# Mutational analysis of a nanobody designed against ribosome-binding factor A

Target, ribosome-binding factor A from an unclassified Elusimicrobiota bacterium: MYSRNDRLKELYKELITRLLREVKDPGLTGFLTVTDLSLSVDRKTATVYYSILGSEAEREAAGKALLRAAPYLRVLLKKKVAVKVVPNIVFEYDETPRKASRIDELLNKLEQEKGA

Starting nanobody: QVQLQESGGGLVQAGGSLRLSCAASGRTSGIYFMGWYRQAPGKERELVATIDSDGDPNYADSVRGRFTIARDNAKNTVYLQMNSLNPEDTAVYYCNADKVDFRLITPDEYWGQGTQVTVSS

Predicted starting complex, target first:
């Protein structure tokens, strides 16, 4: 059985992902993925990890758009949950998918050269 | 630019039922949440129920199982069916609507003037 924090973490991740789908900010032009969410022990801060499949410019624009959206998403989250303390939302870029994709590209390139 | 008009409040005996309605008019495009809050004398305003544009409801624990929220998107109207009422449900009930607009620092939300619900023992 998951702990209460684990269940809240998964709930907030699902809700924030759904609410982000409604965002029409022009800074969100890349493919955004919520990769993880961590919830502080006191449940006052939720850190949303995300990645962007796109250019560096698209990543920078998405970061600014999410910074603008974070307090608004907290207010919207209040309407989706019946808890006493709704966390502040902080976004943090997750380099893991980008680094993994770059490695896959290098491996594919080496395989193509080897097959010749 | 959105006006909310509540109706359906009144006096009801404990164990009874009441149905609240709230119609939104004006510039209603983009309303994502609609819902009900209440405020009893000497208490802070509290969430009762909300419903999003997909029809997914959320309820306060104190009303879960007794109240049902429903939404008619074509009429921009939200309803609150209140069953098994008790005196602790006595309050002014406020309709609320919220547009999702990430160009704003704060949500673009709207409130009705409120309707009194009184539950006699």
């Amino acid at each position: 059985m998951y702990s209460r924090n684990d269940r809240l973490k998964e709930l907030y991740k699902e809700l924030i992902t759904r609410l982000l789908r409604e965002v029409k900010d022009p800074g969100l032009t890349g493919f955004l993925t919520v990769t993880d969410l961590s919830l502080s022990v006191d449940r006052k801060t939720a850190t949303v990890y995300y990645s962007i499949l796109g250019s560096e410019a698209e990543r920078e624009a998405a970061g600014k758009a999410l910074l603008r959206a974070a307090p608004y998403l907290r207010v919207l989250l209040k309407k989706k949950v019946a808890v006493k303390v709704v966390p502040n939302i902080v976004f943090e870029y997750d380099e893991t998918p980008r680094k993994a994709s770059r490695i896959d590209e290098l491996l594919n390139k080496l395989e193509q050269e080897k097959g010749a | 630019q959105v006006q909310l008009q509540e109706s359906g409040g009144g006096l009801v005996q404990a164990g009874g039922s009441l149905r609240l309605s709230c119609a939104a008019s004006g510039r209603t495009s983009g309303i994502y949440f609609m819902g009900w809050y209440r405020q009893a004398p000497g208490k802070e305003r509290e969430l009762v129920a909300t419903i999003d544009s997909d029809g997914d409801p959320n309820y306060a624990d104190s009303v879960r199982g007794r109240f049902t929220i429903a939404r008619d998107n074509a009429k921009n109207t939200v309803y609150l069916q209140m069953n098994s009422l008790n005196p602790e449900d006595t309050a002014v009930y406020y309709c609320n609507a919220d547009k999702v607009d990430f160009r704003l620092i704060t949500p673009d939300e709207y409130w009705g003037q409120g309707t009194q619900v009184t539950v006699s023992s």

The site comprised helical target residues from R18 to E22 and from R68 to K80, together with loop residues V23 to P26, V81 and A82. Both chains are numbered sequentially, without an antibody numbering scheme. All structures and binding outcomes were computed by a predictive model, not measured. Each variant was made from, and compared with, the best design so far, termed the template. Mutations always refer to the binder.

1. The N58R/P107L variant, altered in CDR2 and CDR3, was predicted to bind less tightly than the starting design. Neither could be placed reliably on the target, so no contacts explained the difference.

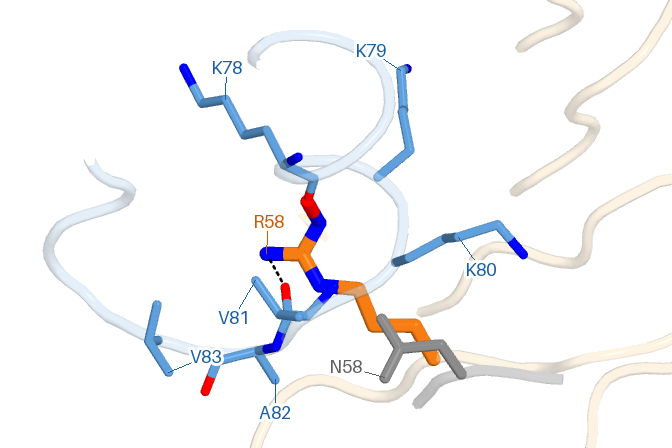
N58R near target K78 to V83, with the old side chain in gray, the new in orange and target residues in blue. Each close-up shows one of several predicted models, with close polar atoms joined by dashes; the text follows the consensus of the predictions, so the two can differ.

2. With F102R in CDR3, predicted engagement remained steady. Exchanging an aromatic ring for a positive charge left the binding mode unresolved, and the starting design was kept.

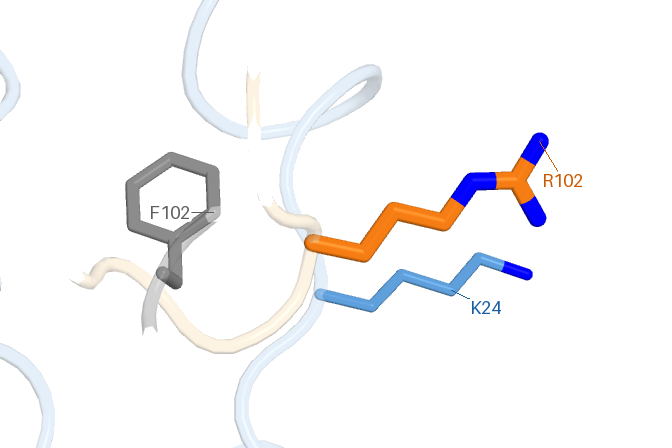
F102R beside target K24, with the old binder laid onto the new pose.

3. Given P107S in CDR3, predicted binding rose. A defined pose emerged, with the serine only grazing target Y72 and V75. Removing proline's backbone constraint may have let the loop settle, although leucine, tested alongside N58R, had not done so. This variant became the template.

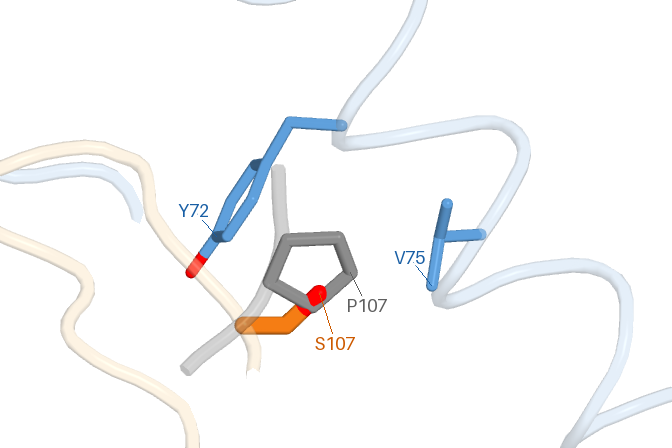
P107S with target Y72 and V75.

4. The outcome of F102R on this new template was a predicted loss of binding. The phenylalanine had rested against target E22, V23, Y72 and L76, its backbone hydrogen-bonded to that of K24. With arginine the pose became uncertain, suggesting that the loop, in this background, accommodated the long, charged side chain poorly.

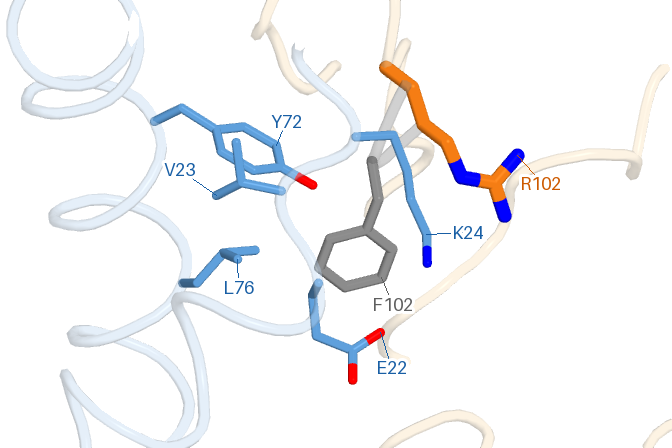
F102R with target E22, V23, K24, Y72 and L76.

5. Predicted binding was severely impaired in the CDR3 variant F102L/E109S, which had no dependable pose. Leucine replaced the ring lying against target Y72 and L76, while serine removed the charge behind a salt bridge to target K79. Either change could have been responsible.

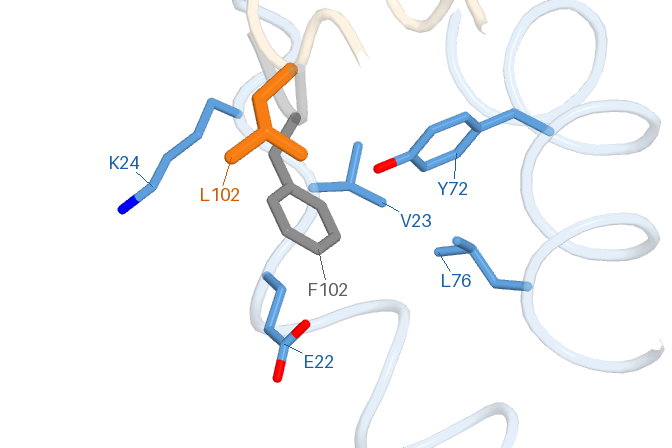
F102L with target E22, V23, K24, Y72 and L76.

6. The I105V variant, in CDR3, was predicted to bind about as tightly as the template, and was not retained. Isoleucine had contacted target D25, A69 and Y72. The shorter valine gave up D25 but kept A69 and Y72, which apparently sufficed.

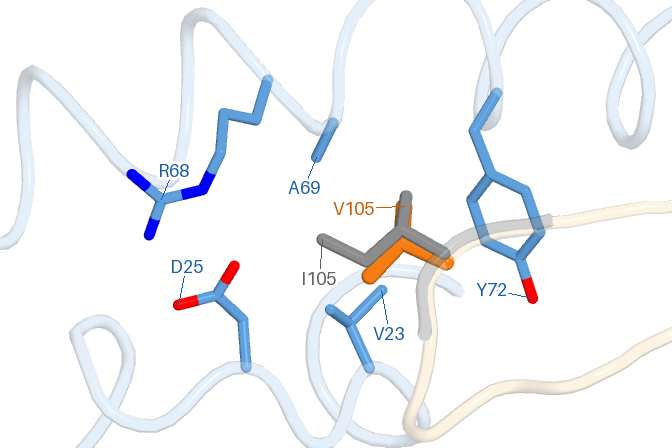
I105V with target V23, D25, R68, A69 and Y72.

7. With D101N in CDR3, predicted engagement faded. The aspartate had only brushed target Y72, yet replacing it with its neutral amide left the pose unresolved. So marginal a contact did not explain the loss.

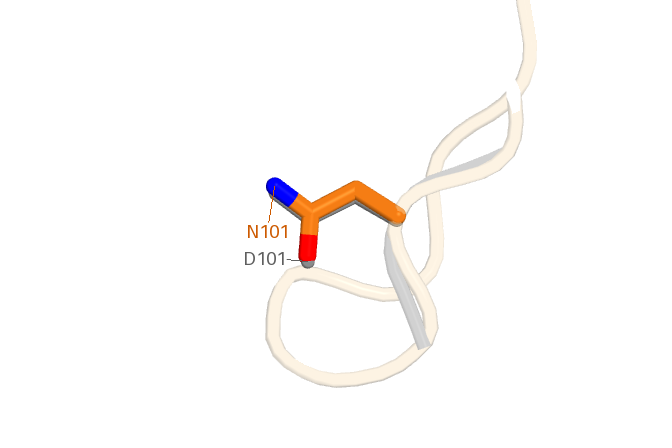
D101N, with no target residue close enough to be drawn.

8. Given Y59P/R103Y, predicted binding dropped sharply and the binder could no longer be placed. Y59 in CDR2 had made slight contact with target A82, while R103 in CDR3 had lain against K24. Proline may have distorted the backbone, or the ring may have fitted less well than the flexible arginine.

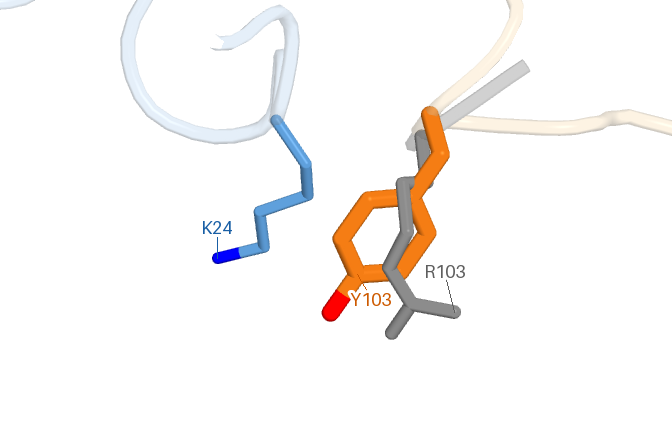
R103Y with target K24.

9. The outcome of N96H/R103W, both in CDR3, was a large predicted loss of binding. No reliable pose remained. Histidine replaced an asparagine that had hydrogen-bonded to target K79, and tryptophan put a bulky ring where arginine had met K24. Again, the effects could not be separated.

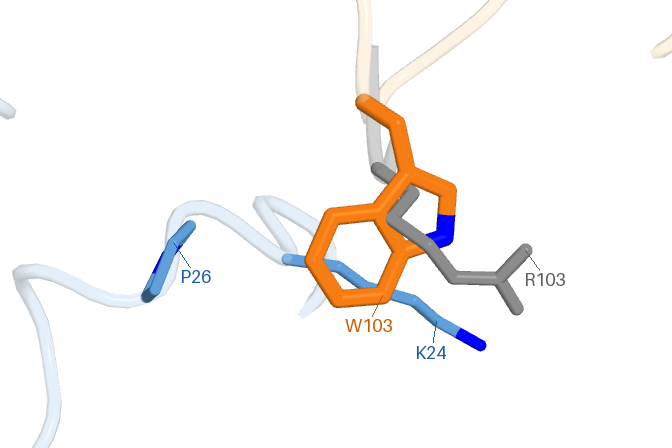
R103W with target K24 and P26.

10. Predicted binding was improved in the F102G variant. Glycine surrendered the ring's contacts with target E22, V23, Y72 and L76 but preserved the backbone hydrogen bond to K24. Elsewhere, binder Y32 gained contact with E22 and I105 with R68, while V100 lost L76. The ring was thus dispensable, and its removal may have let the loops reseat. The mutation was carried forward.

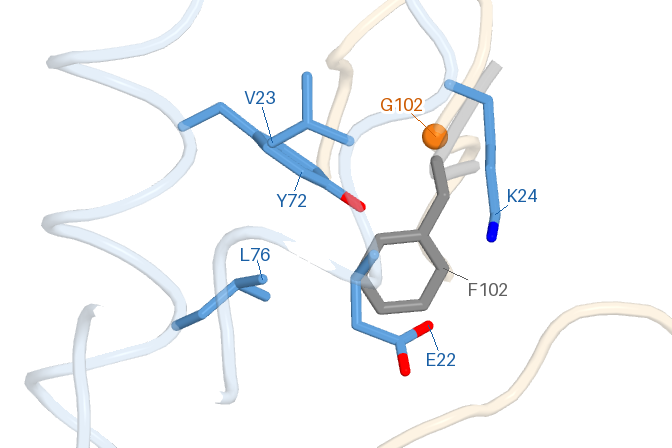
F102G with target E22, V23, K24, Y72 and L76.

11. The G102F/I105P variant was predicted to bind far less tightly than the template. It restored the less favorable phenylalanine and put proline where isoleucine had contacted target R68 and Y72. The pose became uncertain, possibly because both mutations restricted the CDR3 backbone.

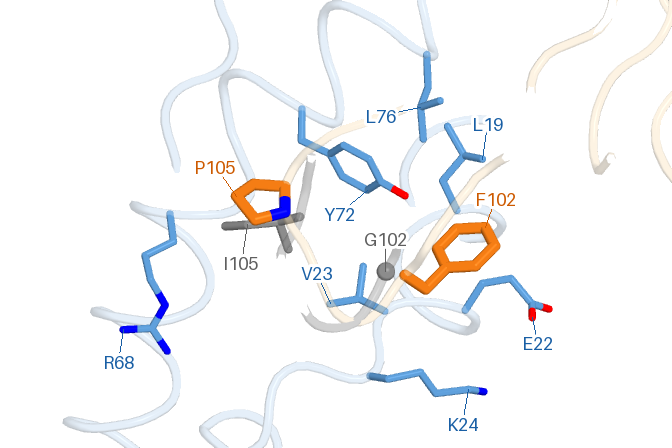
G102F/I105P with target L19, E22, V23, K24, R68, Y72 and L76.

12. With Y32V in CDR1, predicted engagement fell steeply. The tyrosine had lain against target E22, whereas the valine variant had no well-defined pose. A short, branched side chain probably could not supply the ring's reach or surface.

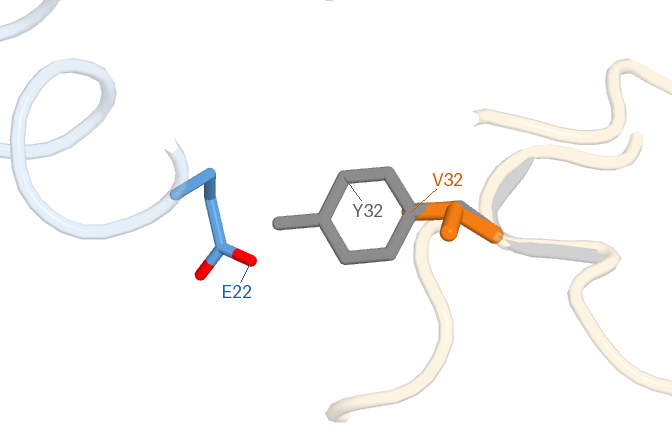
Y32V with target E22, the variant laid onto the earlier design's pose.

13. Given D56Y in CDR2, predicted binding dropped. The aspartate had scarcely reached target K80, whereas tyrosine lay against L11, E14, L15 and R18 in a shifted pose. Binder Y32 and F33 gained contact with L19, but the hold on target K79 loosened: F33 lost its contact, T50 lost its hydrogen bond to the backbone, and the bond from Y37 moved from side chain to backbone. The new contacts apparently did not compensate.

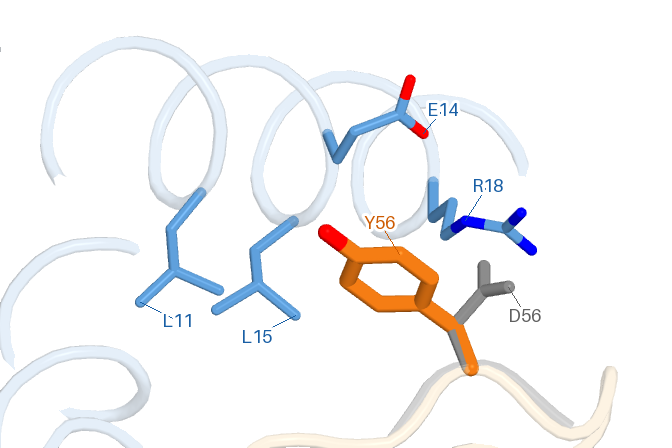
D56Y with target L11, E14, L15 and R18, the old binder laid onto the new pose.

14. The outcome of F33L in CDR1 was a large predicted loss of binding, and the pose was no longer resolved. The phenylalanine had covered target L76, K79 and K80. Lysine stems offer a nonpolar surface, which a broad ring probably matched better than leucine could.

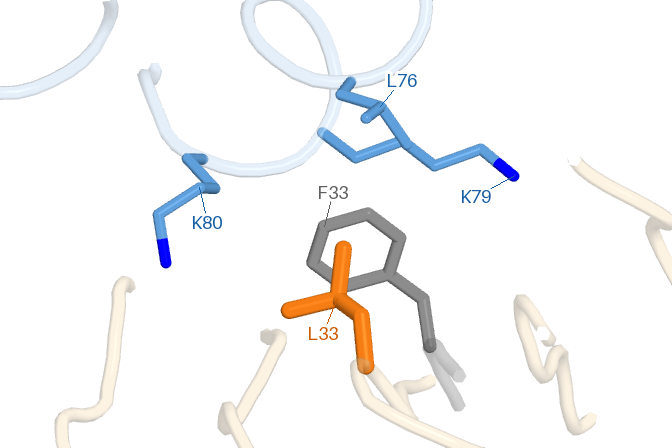
F33L with target L76, K79 and K80.

15. Predicted binding was improved in the D101N/I105V variant, which became the template. Asparagine, like aspartate, only skimmed target Y72. Valine kept R68 and Y72 and added A69, and binder G102 gained a backbone hydrogen bond to D25, suggesting a closer fit of CDR3. Neither mutation had helped alone before F102G, so the benefit may have required their pairing or the glycine.

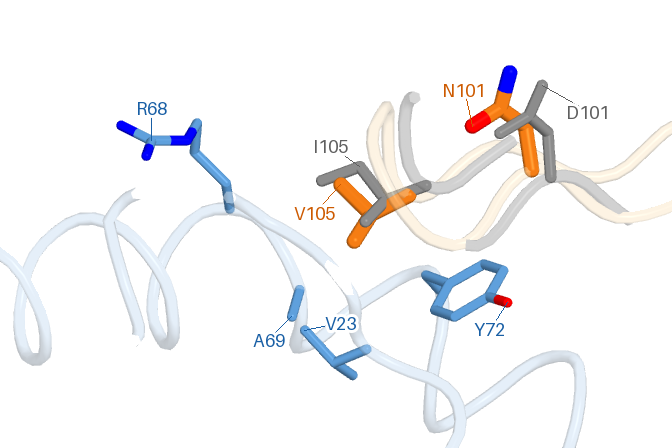
D101N/I105V with target V23, R68, A69 and Y72.

16. The S53R variant, in CDR2, was predicted to bind about as tightly as the template, and was set aside. Serine had made no stable contact, whereas arginine formed a salt bridge with target E22. The cost of desolvating and ordering the charges may have offset their attraction.

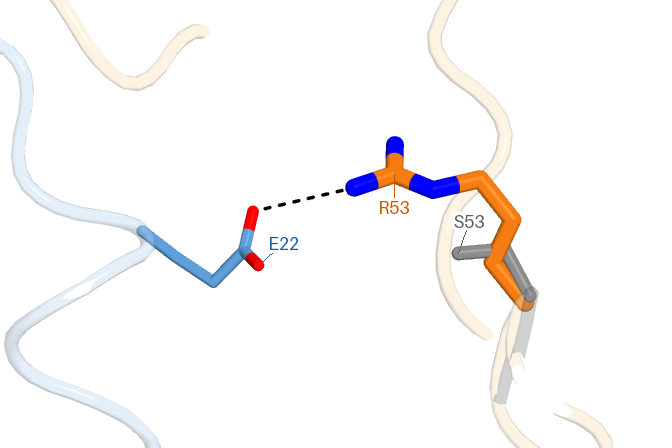
S53R with target E22.

17. With R103G/V105F in CDR3, predicted engagement faded markedly. Glycine kept little of arginine's contact with target K24, while phenylalanine added V23 and D25 to the valine's contacts. Binder N58 lost its hydrogen bond to the V81 backbone, and G102 its bond to D25. The larger ring may have displaced the binder, although the missing arginine could equally have mattered.

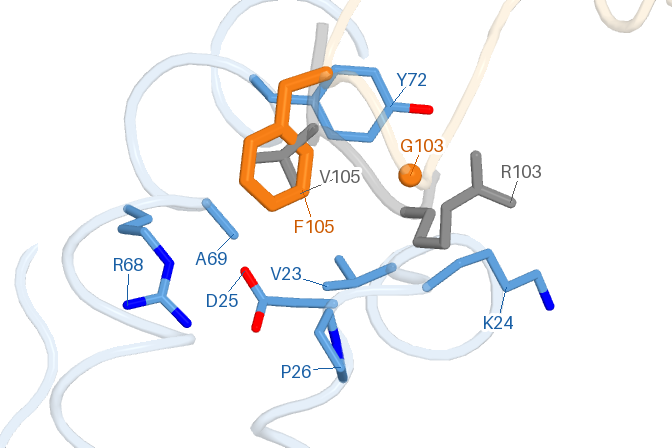
R103G/V105F with target V23, K24, D25, P26, R68, A69 and Y72.

18. Given S53R/G102R, predicted binding rose, and both mutations were kept. Both arginines formed salt bridges with target E22. R102 also hydrogen-bonded to the R21 backbone and lay against E22 and K24, despite the latter's like charge. It kept the backbone bond to K24 but not that to D25, while binder V105 gained V23. Since S53R alone had been neutral, the gain appeared to need R102, perhaps jointly with R53. Arginine had not helped at 102 earlier, so its value evidently depended on the surrounding mutations.

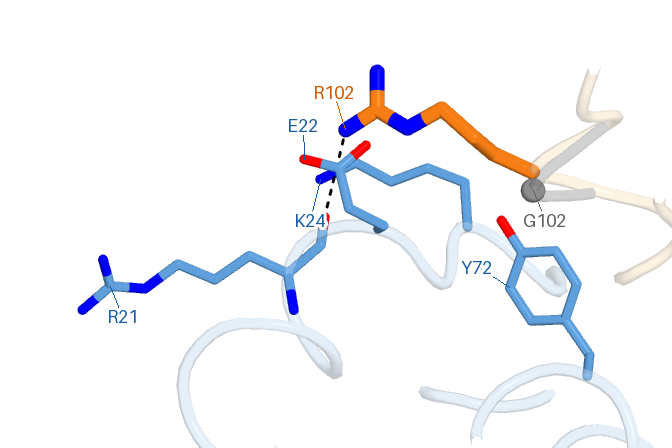
G102R with target R21, E22, K24 and Y72.

The best design carried S53R/D101N/F102R/I105V/P107S relative to the start. It had a confidently modelled interface and was predicted to bind far better than the starting nanobody.

Final sequence: QVQLQESGGGLVQAGGSLRLSCAASGRTSGIYFMGWYRQAPGKERELVATIDRDGDPNYADSVRGRFTIARDNAKNTVYLQMNSLNPEDTAVYYCNADKVNRRLVTSDEYWGQGTQVTVSS

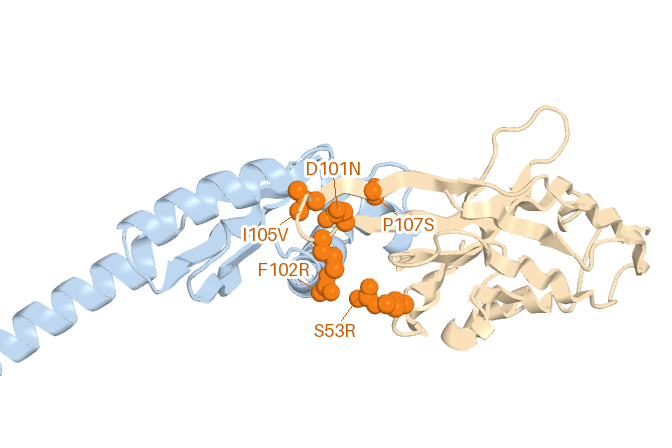
The final complex, with the target in pale blue, the binder in pale orange and side chains differing from the start as orange spheres.

The predictions favored a binder that surrounded target K79 with an aromatic ring at 33, hydrogen-bonding side chains at 37, 50 and 96, and acids at 98 and 109. Beside these, binder N58 bonded to the backbone of K79 and V81, while D52 and D56 paired with target K80 and R18. Of these positions, only 33 and 56 were tested singly.

Around target E22 and K24, the predictions favored tyrosine at binder position 32, a backbone hydrogen bond from 102, arginine retained at 103 and, in the final background, arginines at both 53 and 102. Near target Y72 they favored compact nonpolar side chains, as in V100 and V105, with asparagine at 101 in the later templates and serine at 107. They disfavored shrinking the aromatics at 32 and 33 or placing tyrosine at 56. Proline at 59 or 105, rings at 103 or 105, and replacement of N58, N96 or E109 also accompanied predicted losses, though only in double mutants.